# Fitting a nanobody to a patchwork of charges

A surface that mixes acids and bases poses an awkward problem: a charge that suits one patch may be repelled by the next. This site, on primosomal replication protein N from Betaproteobacteria, sets glutamates among arginines and lysine, with polar loops and hydrophobic strand residues nearby.

The target sequence: MDTNRLTLTGVVAELEALRYTPAGVPLVGLRIRHESQQIEAGAARRVNVEMAAVAIGEMAQRISALPSGSRISVEGFLARKSQQSYQIVLHICSLKTV

The starting nanobody: QVQLVESGGGSVQAGGSLRLSCAASGKISSFAYVGWFRQAPGKEREGVAALDPDDGSTYYADSVKGRFTVSLDNAKNTVYLQMNSLKPEDTALYYCAAARKWFYSWPEASRYKYWGQGTQVTVSA

Computed backbone of the complex, before any changes:
């Protein structure tokens, strides 16, 4: 069974309004801005990335309550934006404010 | 730099149809959203319809569902809004708008960075 788990720490750069799927499930989109220094092939590099993310259900309610600019640590999985898209979105399964 | 130019507005009686066009100077297929907003006198601007060029998804305000259709012609680099069964309540200044970043809340106007000048649609009873 393949694994699909991503951990990311960053700042809530953009937080969309809470809304609901047709099935009534809460949903919120956001962008997480990450900045770090990493070692790659023995060399240091600065990394600056903005990650599109989504939360559903109870997690959406928790995320929607965050102030913009909050620093968070999240864990989740990657999936396509839609079946016809190659764009990737992080689906948040756990959240910790830091 | 992207410029958006609307056309096709005008006056029509209730029950009539109009087709709005939005021509872009930049490649429309490179945007995350292209869509239509409207603002009636004394009201806040509201999202009408949007199209995601990446996967072809379309989105509509509840008030226009089943009556309006948004579409993209890549060859002409133009987005259309077909408005059928028009009502006096559809009277407004209609704007074409575009965003480079995708987001879940398609009608959130503040996320669209490119705007046209607007074209007036007037529907008389």
């Amino acid at each position: 069974m393949d694994t699909n788990r991503l951990t990311l720490t960053g700042v809530v750069a953009e937080l969309e309004a809470l809304r609901y799927t047709p099935a009534g499930v809460p949903l919120v989109g956001l962008r997480i801005r990450h900045e770090s220094q990493q070692i790659e092939a023995g060399a240091a590099r600065r990394v600056n990335v903005e990650m599109a993310a989504v939360a559903i259900g109870e997690m959406a309610q928790r995320i929607s309550a965050l102030p913009s600019g909050s620093r968070i640590s999240v864990e989740g999985f990657l999936a396509r934006k839609s079946q016809q898209s190659y764009q990737i979105v992080l689906h948040i399964c756990s959240l910790k404010t830091v | 730099q992207v410029q958006l130019v609307e056309s096709g507005g005008g006056s029509v009686q209730a029950g009539g149809s109009l087709r709005l066009s939005c021509a872009a100077s930049g490649k429309i297929s490179s945007f995350a959203y292209v869509g239509w907003f409207r603002q009636a006198p004394g009201k806040e601007r509201e999202g009408v319809a949007a199209l995601d060029p990446d996967d072809g998804s379309t989105y509509y305000a509840d008030s226009v569902k089943g009556r309006f259709t948004v579409s993209l012609d890549n060859a002409k680099n133009t987005v259309y809004l077909q408005m059928n069964s028009l009502k006096p309540e559809d009277t407004a200044l209609y704007y074409c708008a575009a965003a480079r970043k995708w987001f879940y809340s398609w009608p959130e106007a503040s996320r669209y960075k490119y705007w046209g000048q607007g074209t007036q649609v007037t529907v008389s009873a």

Numbering runs sequentially along each chain, without an antibody scheme. Every structure and binding effect here is computed, not measured.

The binder engages through two loops, CDR2 (including positions 52, 54 and 55) and CDR3 (including 101 to 111). Each round makes substitutions in the parent, the best design so far, and is compared with it.

## Round 1: D54T

In CDR2, D54 forms a salt bridge with target K81, hydrogen-bonds to S85 and Q87, and rests against Q87.

All told, the D54T variant is predicted to bind far more weakly. It has no reliable pose, plausibly because neutral threonine cannot replace the carboxylate. The starting design remains the parent.

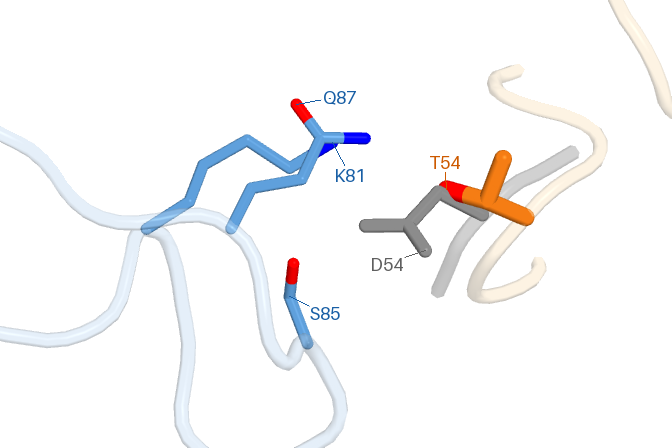
D54T laid onto the parent's pose near K81, S85 and Q87, with the old side chain gray, the new one orange and target residues blue. In every panel, a dashed line is a polar contact in that particular model; the text counts only contacts that most of the models share.

## Round 2: Y104G, S105N, R111N

In CDR3, Y104 lies against target E16, L27, G29 and V54, with backbone hydrogen bonds to E16 and R19. S105 makes a backbone hydrogen bond to E16. R111 pairs with E14, hydrogen-bonds to the L15 backbone and touches E16.

Binding-wise, the variant is severely impaired in the prediction. No dependable pose emerges. Removing both a ring and a charge could explain this, but the substitutions cannot be judged separately.

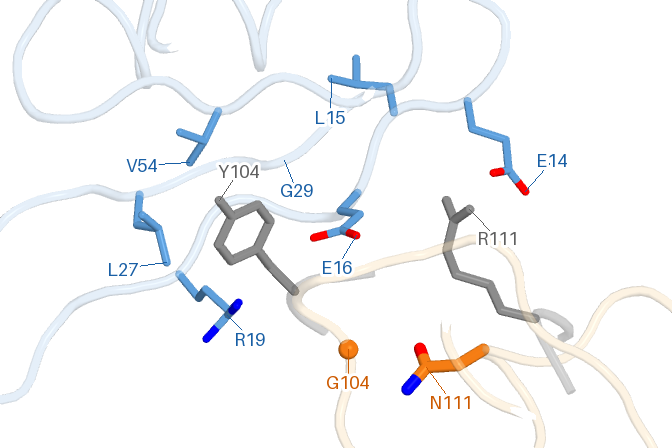
Y104G and R111N near target E14, E16, L27 and V54.

## Round 3: D55N, Y104F, S105T

D55 hydrogen-bonds to target S82 and leans on Q84, while Y104 and S105 hold E16 through backbone hydrogen bonds.

With these substitutions, predicted affinity falls sharply. The model cannot place the binder confidently. Each change is chemically modest, and the contacts don't reveal which matters.

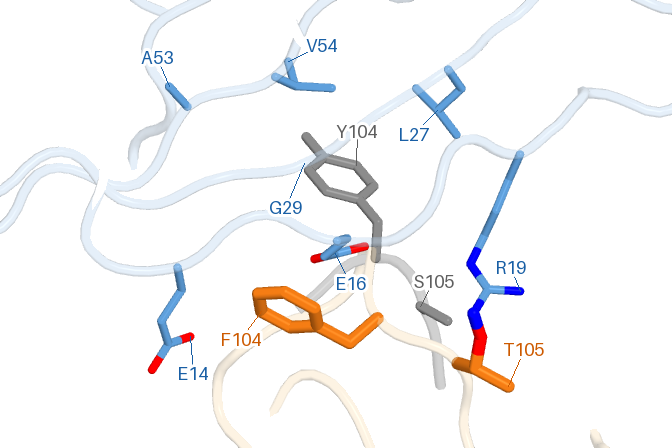
Y104F and S105T near target E16, R19, L27 and V54.

## Round 4: D55H, Y104R, R111V

These replace the binder's contact with target S82, its ring against L27 and V54, and its arginine paired with E14.

From what the model says, the trio likely diminishes binding greatly. The pose is uncertain. Arginine may suit the hydrophobic patch poorly, and valine cannot form a salt bridge.

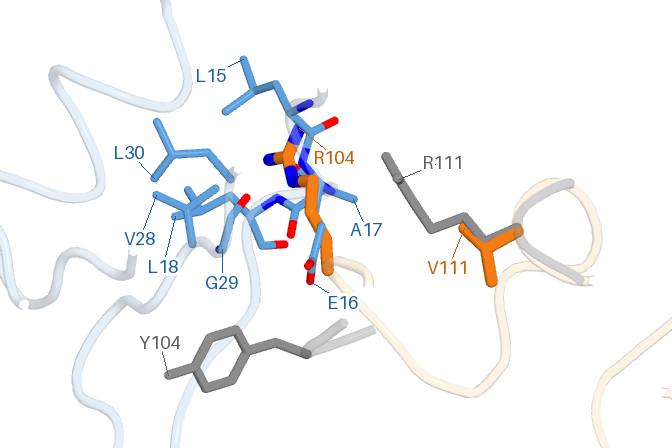
Y104R and R111V laid onto the parent's pose near target L15, E16 and G29.

## Round 5: R111S

This time R111, which reaches target E14, L15 and E16, changes alone.

All told, R111S is expected to bind much more weakly. No convincing pose remains, suggesting that this acidic patch needs arginine's charge and reach. That loss could also account for rounds 2 and 4.

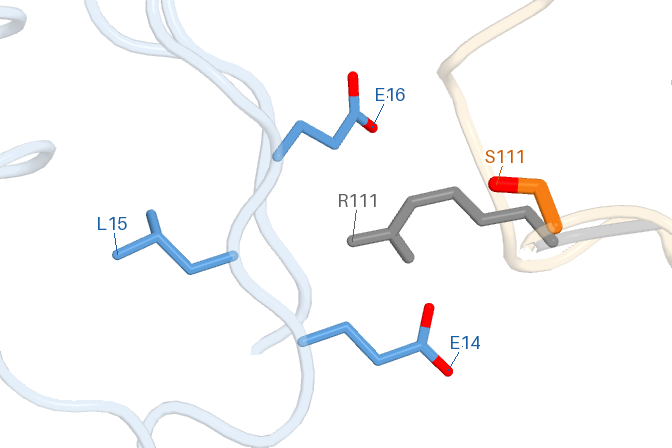
R111S laid onto the parent's pose near target E14, L15 and E16.

## Round 6: D52S, F103Y, Y104F

D52 forms another salt bridge with target K81. F103 rests on E16, and Y104 covers L27, G29 and V54.

Binding-wise, the modelled variant is heavily impaired. It finds no reliable pose. Losing an acid beside K81 may hurt, as may Y104F, shared with round 3, but neither is isolated.

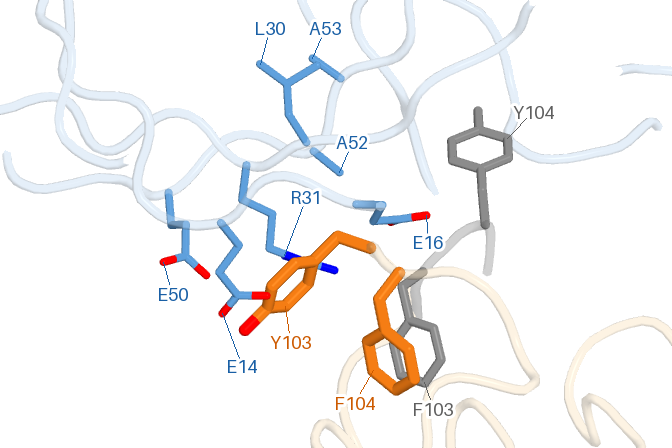
F103Y and Y104F laid onto the parent's pose near target E14, E16 and R31.

## Round 7: D54R, D55E, R111E

D54 pairs with target K81, D55 hydrogen-bonds to S82, and R111 pairs with E14.

With these changes, computed affinity drops steeply. The binder has no trustworthy placement. Repulsion is a likely cause, since both charge reversals would put like charges together.

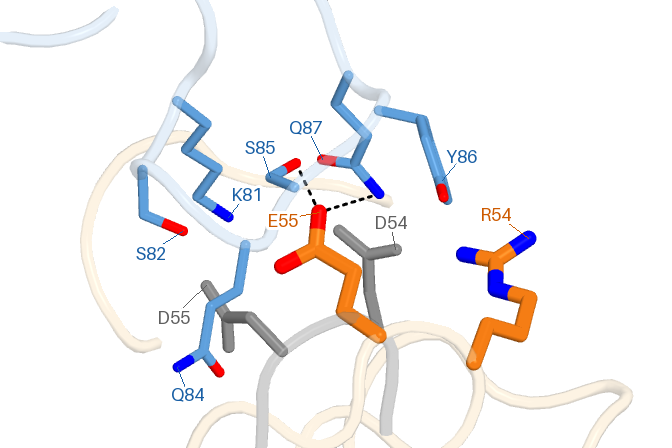
D54R and D55E near target K81, S82, Q84 and Q87.

## Round 8: F103L

The ring of F103, in CDR3, sits against target E16.

From what the model says, F103L likely enhances binding. Leucine keeps E16 and also touches G29, L30 and R31, perhaps because a branched side chain settles against the strand more easily.

Nearby, binder W102 gains contact with target V89, and binder K101 with target E50. R111 trades its L15 hydrogen bond and E16 packing for a salt bridge with E16. This variant becomes the parent.

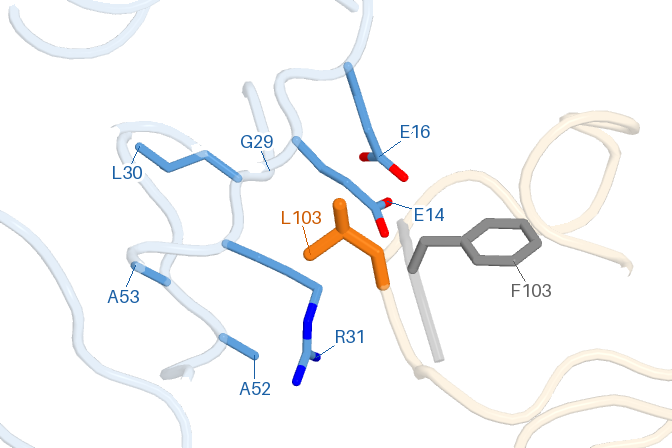
F103L near target E16, G29, L30 and R31.

## Round 9: D54T, S105N, P107D

In the new parent, D54 still contacts target K81, S85 and Q87. S105 sits against E16 with a backbone hydrogen bond, and P107 has no lasting contact.

All told, this variant is predicted to bind far more weakly. Its pose is unresolved. Given round 1, D54T could be enough, masking any effect of the other two.

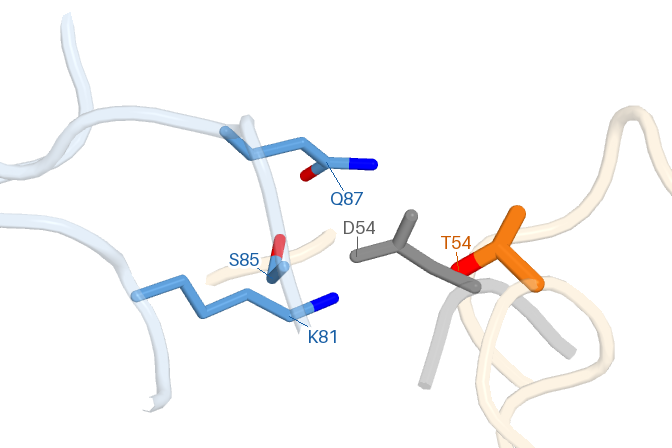
D54T laid onto the parent's pose near target K81, S85 and Q87.

## Round 10: D54T

The aspartate paired with target K81 again becomes threonine, now alone on the L103 parent.

Binding-wise, D54T is predicted to be greatly impaired. Again there is no dependable pose, so leucine's extra packing apparently cannot compensate.

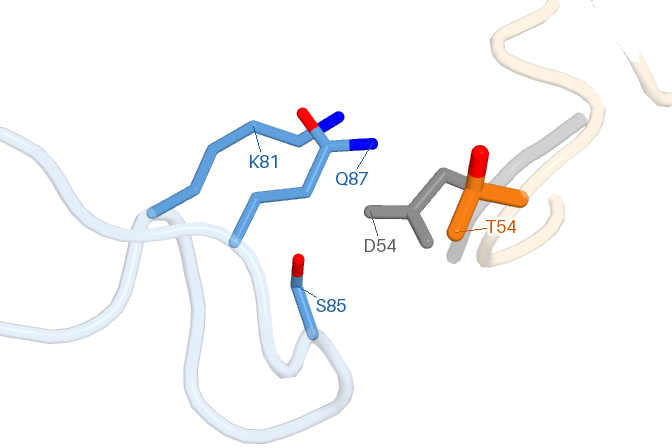
D54T overlaid on the parent's pose beside target K81, S85 and Q87.

## Round 11: D54E, L103F, Y104I

D54 pairs with target K81, and L103 lies along E16 and G29 to R31. Y104 touches G29 and V54 and makes a backbone hydrogen bond to E16.

With all three substitutions, expected affinity falls a long way. The model settles on no pose. Glutamate keeps the charge but may be too long, though undoing F103L and removing tyrosine cloud the inference.

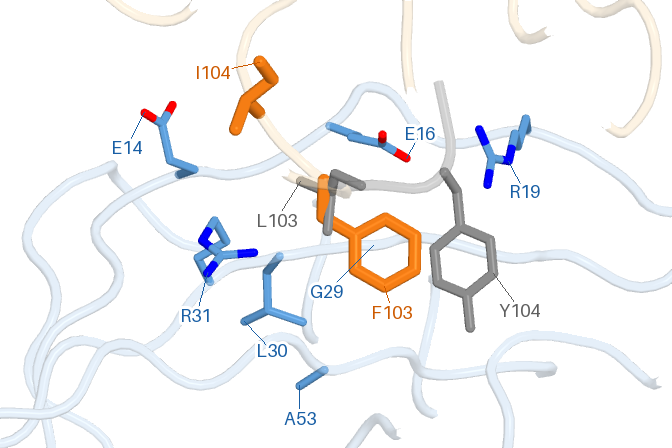
L103F and Y104I near target E16, G29, L30 and R31.

## Round 12: L103Y, S105N, P107D

L103 lies against target E16, G29, L30 and R31, S105 contacts E16, and P107 has no regular partner.

From what the model says, this combination likely enhances binding greatly. Y103 hydrogen-bonds to target E14 and rests on E14 and E16. N105 keeps the backbone bond to E16, adds a hydrogen bond to the A17 backbone and touches R19. D107 forms a salt bridge with R19.

Binder E108 also bonds to the A17 backbone, though it sits near the like-charged E16. R111 regains L15, while the other neighboring gains of round 8 disappear. The new polar contacts plausibly outweigh the lost packing, but no single substitution can take the credit. This variant becomes the parent.

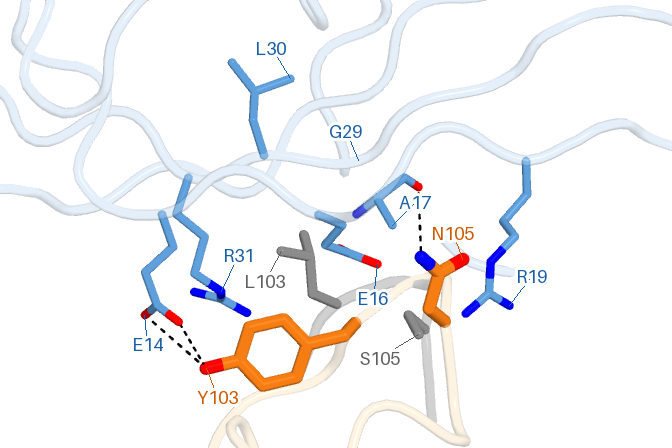
L103Y and S105N near target E14, E16, A17 and R19.

## Round 13: D107L

D107 forms the salt bridge with target R19.

All told, D107L is computed to bind much more weakly. Leucine finds no stable contact, and hydrogen bonds from binder N105 to target A17 and from binder D54 to target Q87 vanish. Y103 gains target R31 and Y104 a backbone bond to R19, evidently too little. The acid appears important to this parent.

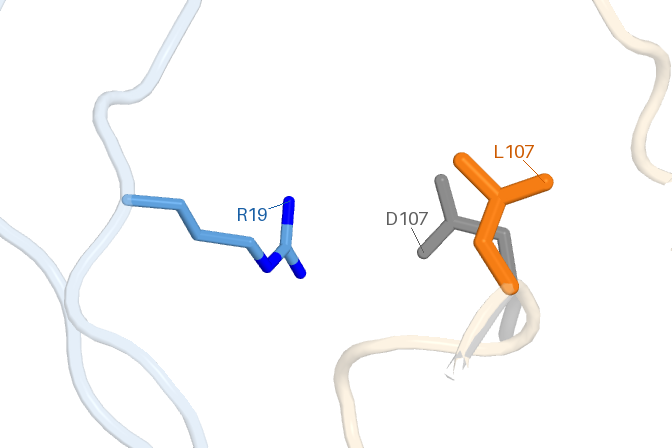
D107L beside target R19.

## Round 14: K101R, N105S, R111K

K101 bridges target E14 and E50 and leans on R31. N105 contacts E16, A17 and R19, while R111 holds E14 and L15.

Binding-wise, the variant is strongly impaired in the model. R101 keeps both salt bridges but brings its charge close to target R31. S105 bonds only to E16, and K111 keeps L15 but loses E14. Preserving charge seems insufficient when shape changes, though the blame cannot be apportioned.

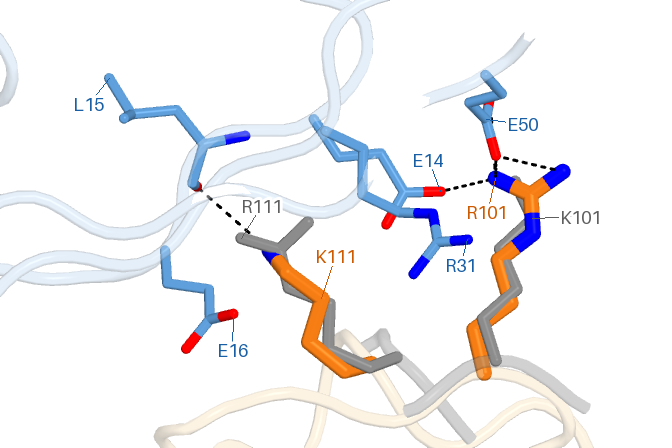
K101R and R111K near target E14, L15, R31 and E50.

## Round 15: D54V

In this parent, D54 bonds to target K81, S85 and Q87.

With D54V, predicted affinity falls sharply. Valine makes no persistent contact, and neighboring D55 loses its hydrogen bond to target S82. W102 and Y103 gain packing while Y104 loses some. As with threonine, the missing carboxylate is the likely cause.

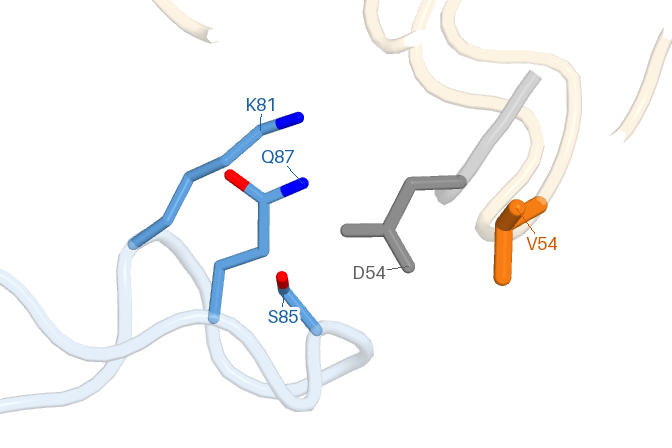
D54V near target K81, S85 and Q87.

## Round 16: D54S, E108D, R111T

D54 and R111 pair with target K81 and E14, respectively. E108 bonds to the A17 backbone, close to E16.

From what the model says, these changes likely weaken binding severely. No credible pose appears. Removing two salt bridges is explanation enough, leaving the effect of E108D unknown.

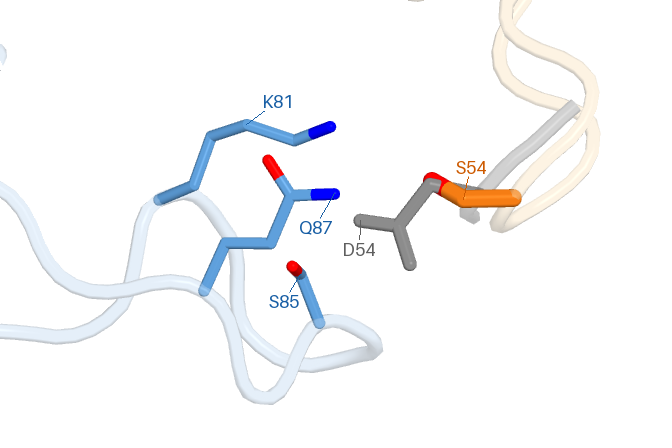
D54S laid onto the parent's pose near target K81, S85 and Q87.

## Round 17: K101R, Y103L, D107Q

K101 bridges target E14 and E50, Y103 contacts E14 and E16, and D107 pairs with R19.

All told, the variant is predicted to bind far more weakly. R101 keeps its bridges but again approaches target R31, L103 only grazes E16, and Q107 has no lasting partner. N105 also loses its bond to A17. Losing the acid echoes round 13, although all three changes may contribute.

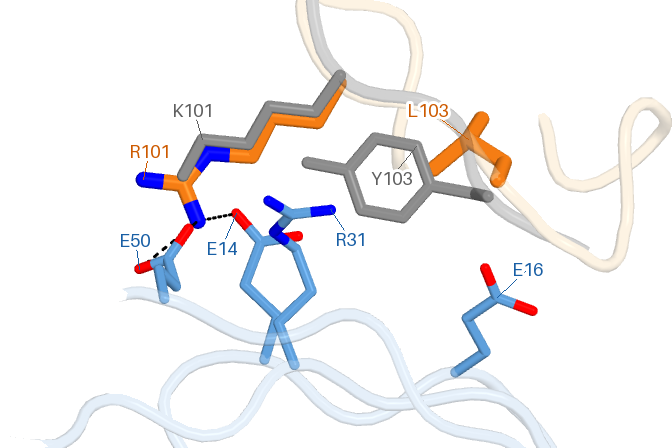
K101R and Y103L near target E14, E16, R31 and E50.

## What this target wants

The best design comes from round 12 and carries F103Y, S105N and P107D relative to the start. It has a confidently modelled interface and is predicted to bind far more strongly.

Its sequence: QVQLVESGGGSVQAGGSLRLSCAASGKISSFAYVGWFRQAPGKEREGVAALDPDDGSTYYADSVKGRFTVSLDNAKNTVYLQMNSLKPEDTALYYCAAARKWYYNWDEASRYKYWGQGTQVTVSA

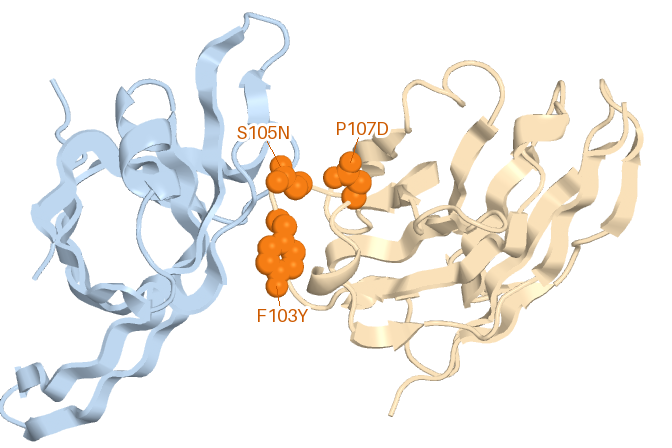
The final complex, with the target pale blue, the binder pale orange and side chains that differ from the start as orange spheres.

The predictions favor matching each charged patch with its opposite. Single substitutions give the clearest support to binder D54 facing target K81, S85 and Q87, binder D107 facing R19, and binder R111 facing E14. D52 and D55 complete the CDR2 contacts, and K101 spans target E14 and E50, though none is tested alone.

Between the charges, the favored design uses aromatic side chains: W102 against target K81, Y103 bonding to E14, and Y104 over L27, G29, V54 and V89. Polar N105 adds a bond to the A17 backbone. Position 103 has some latitude, since leucine beats phenylalanine in the starting context, whereas every combination replacing Y104 fares poorly.

Above all, the predictions argue against neutral replacements at 54, 107 and 111. Charge reversals, and even like-for-like swaps among the charged residues, also warrant caution, although they are tested only in combination.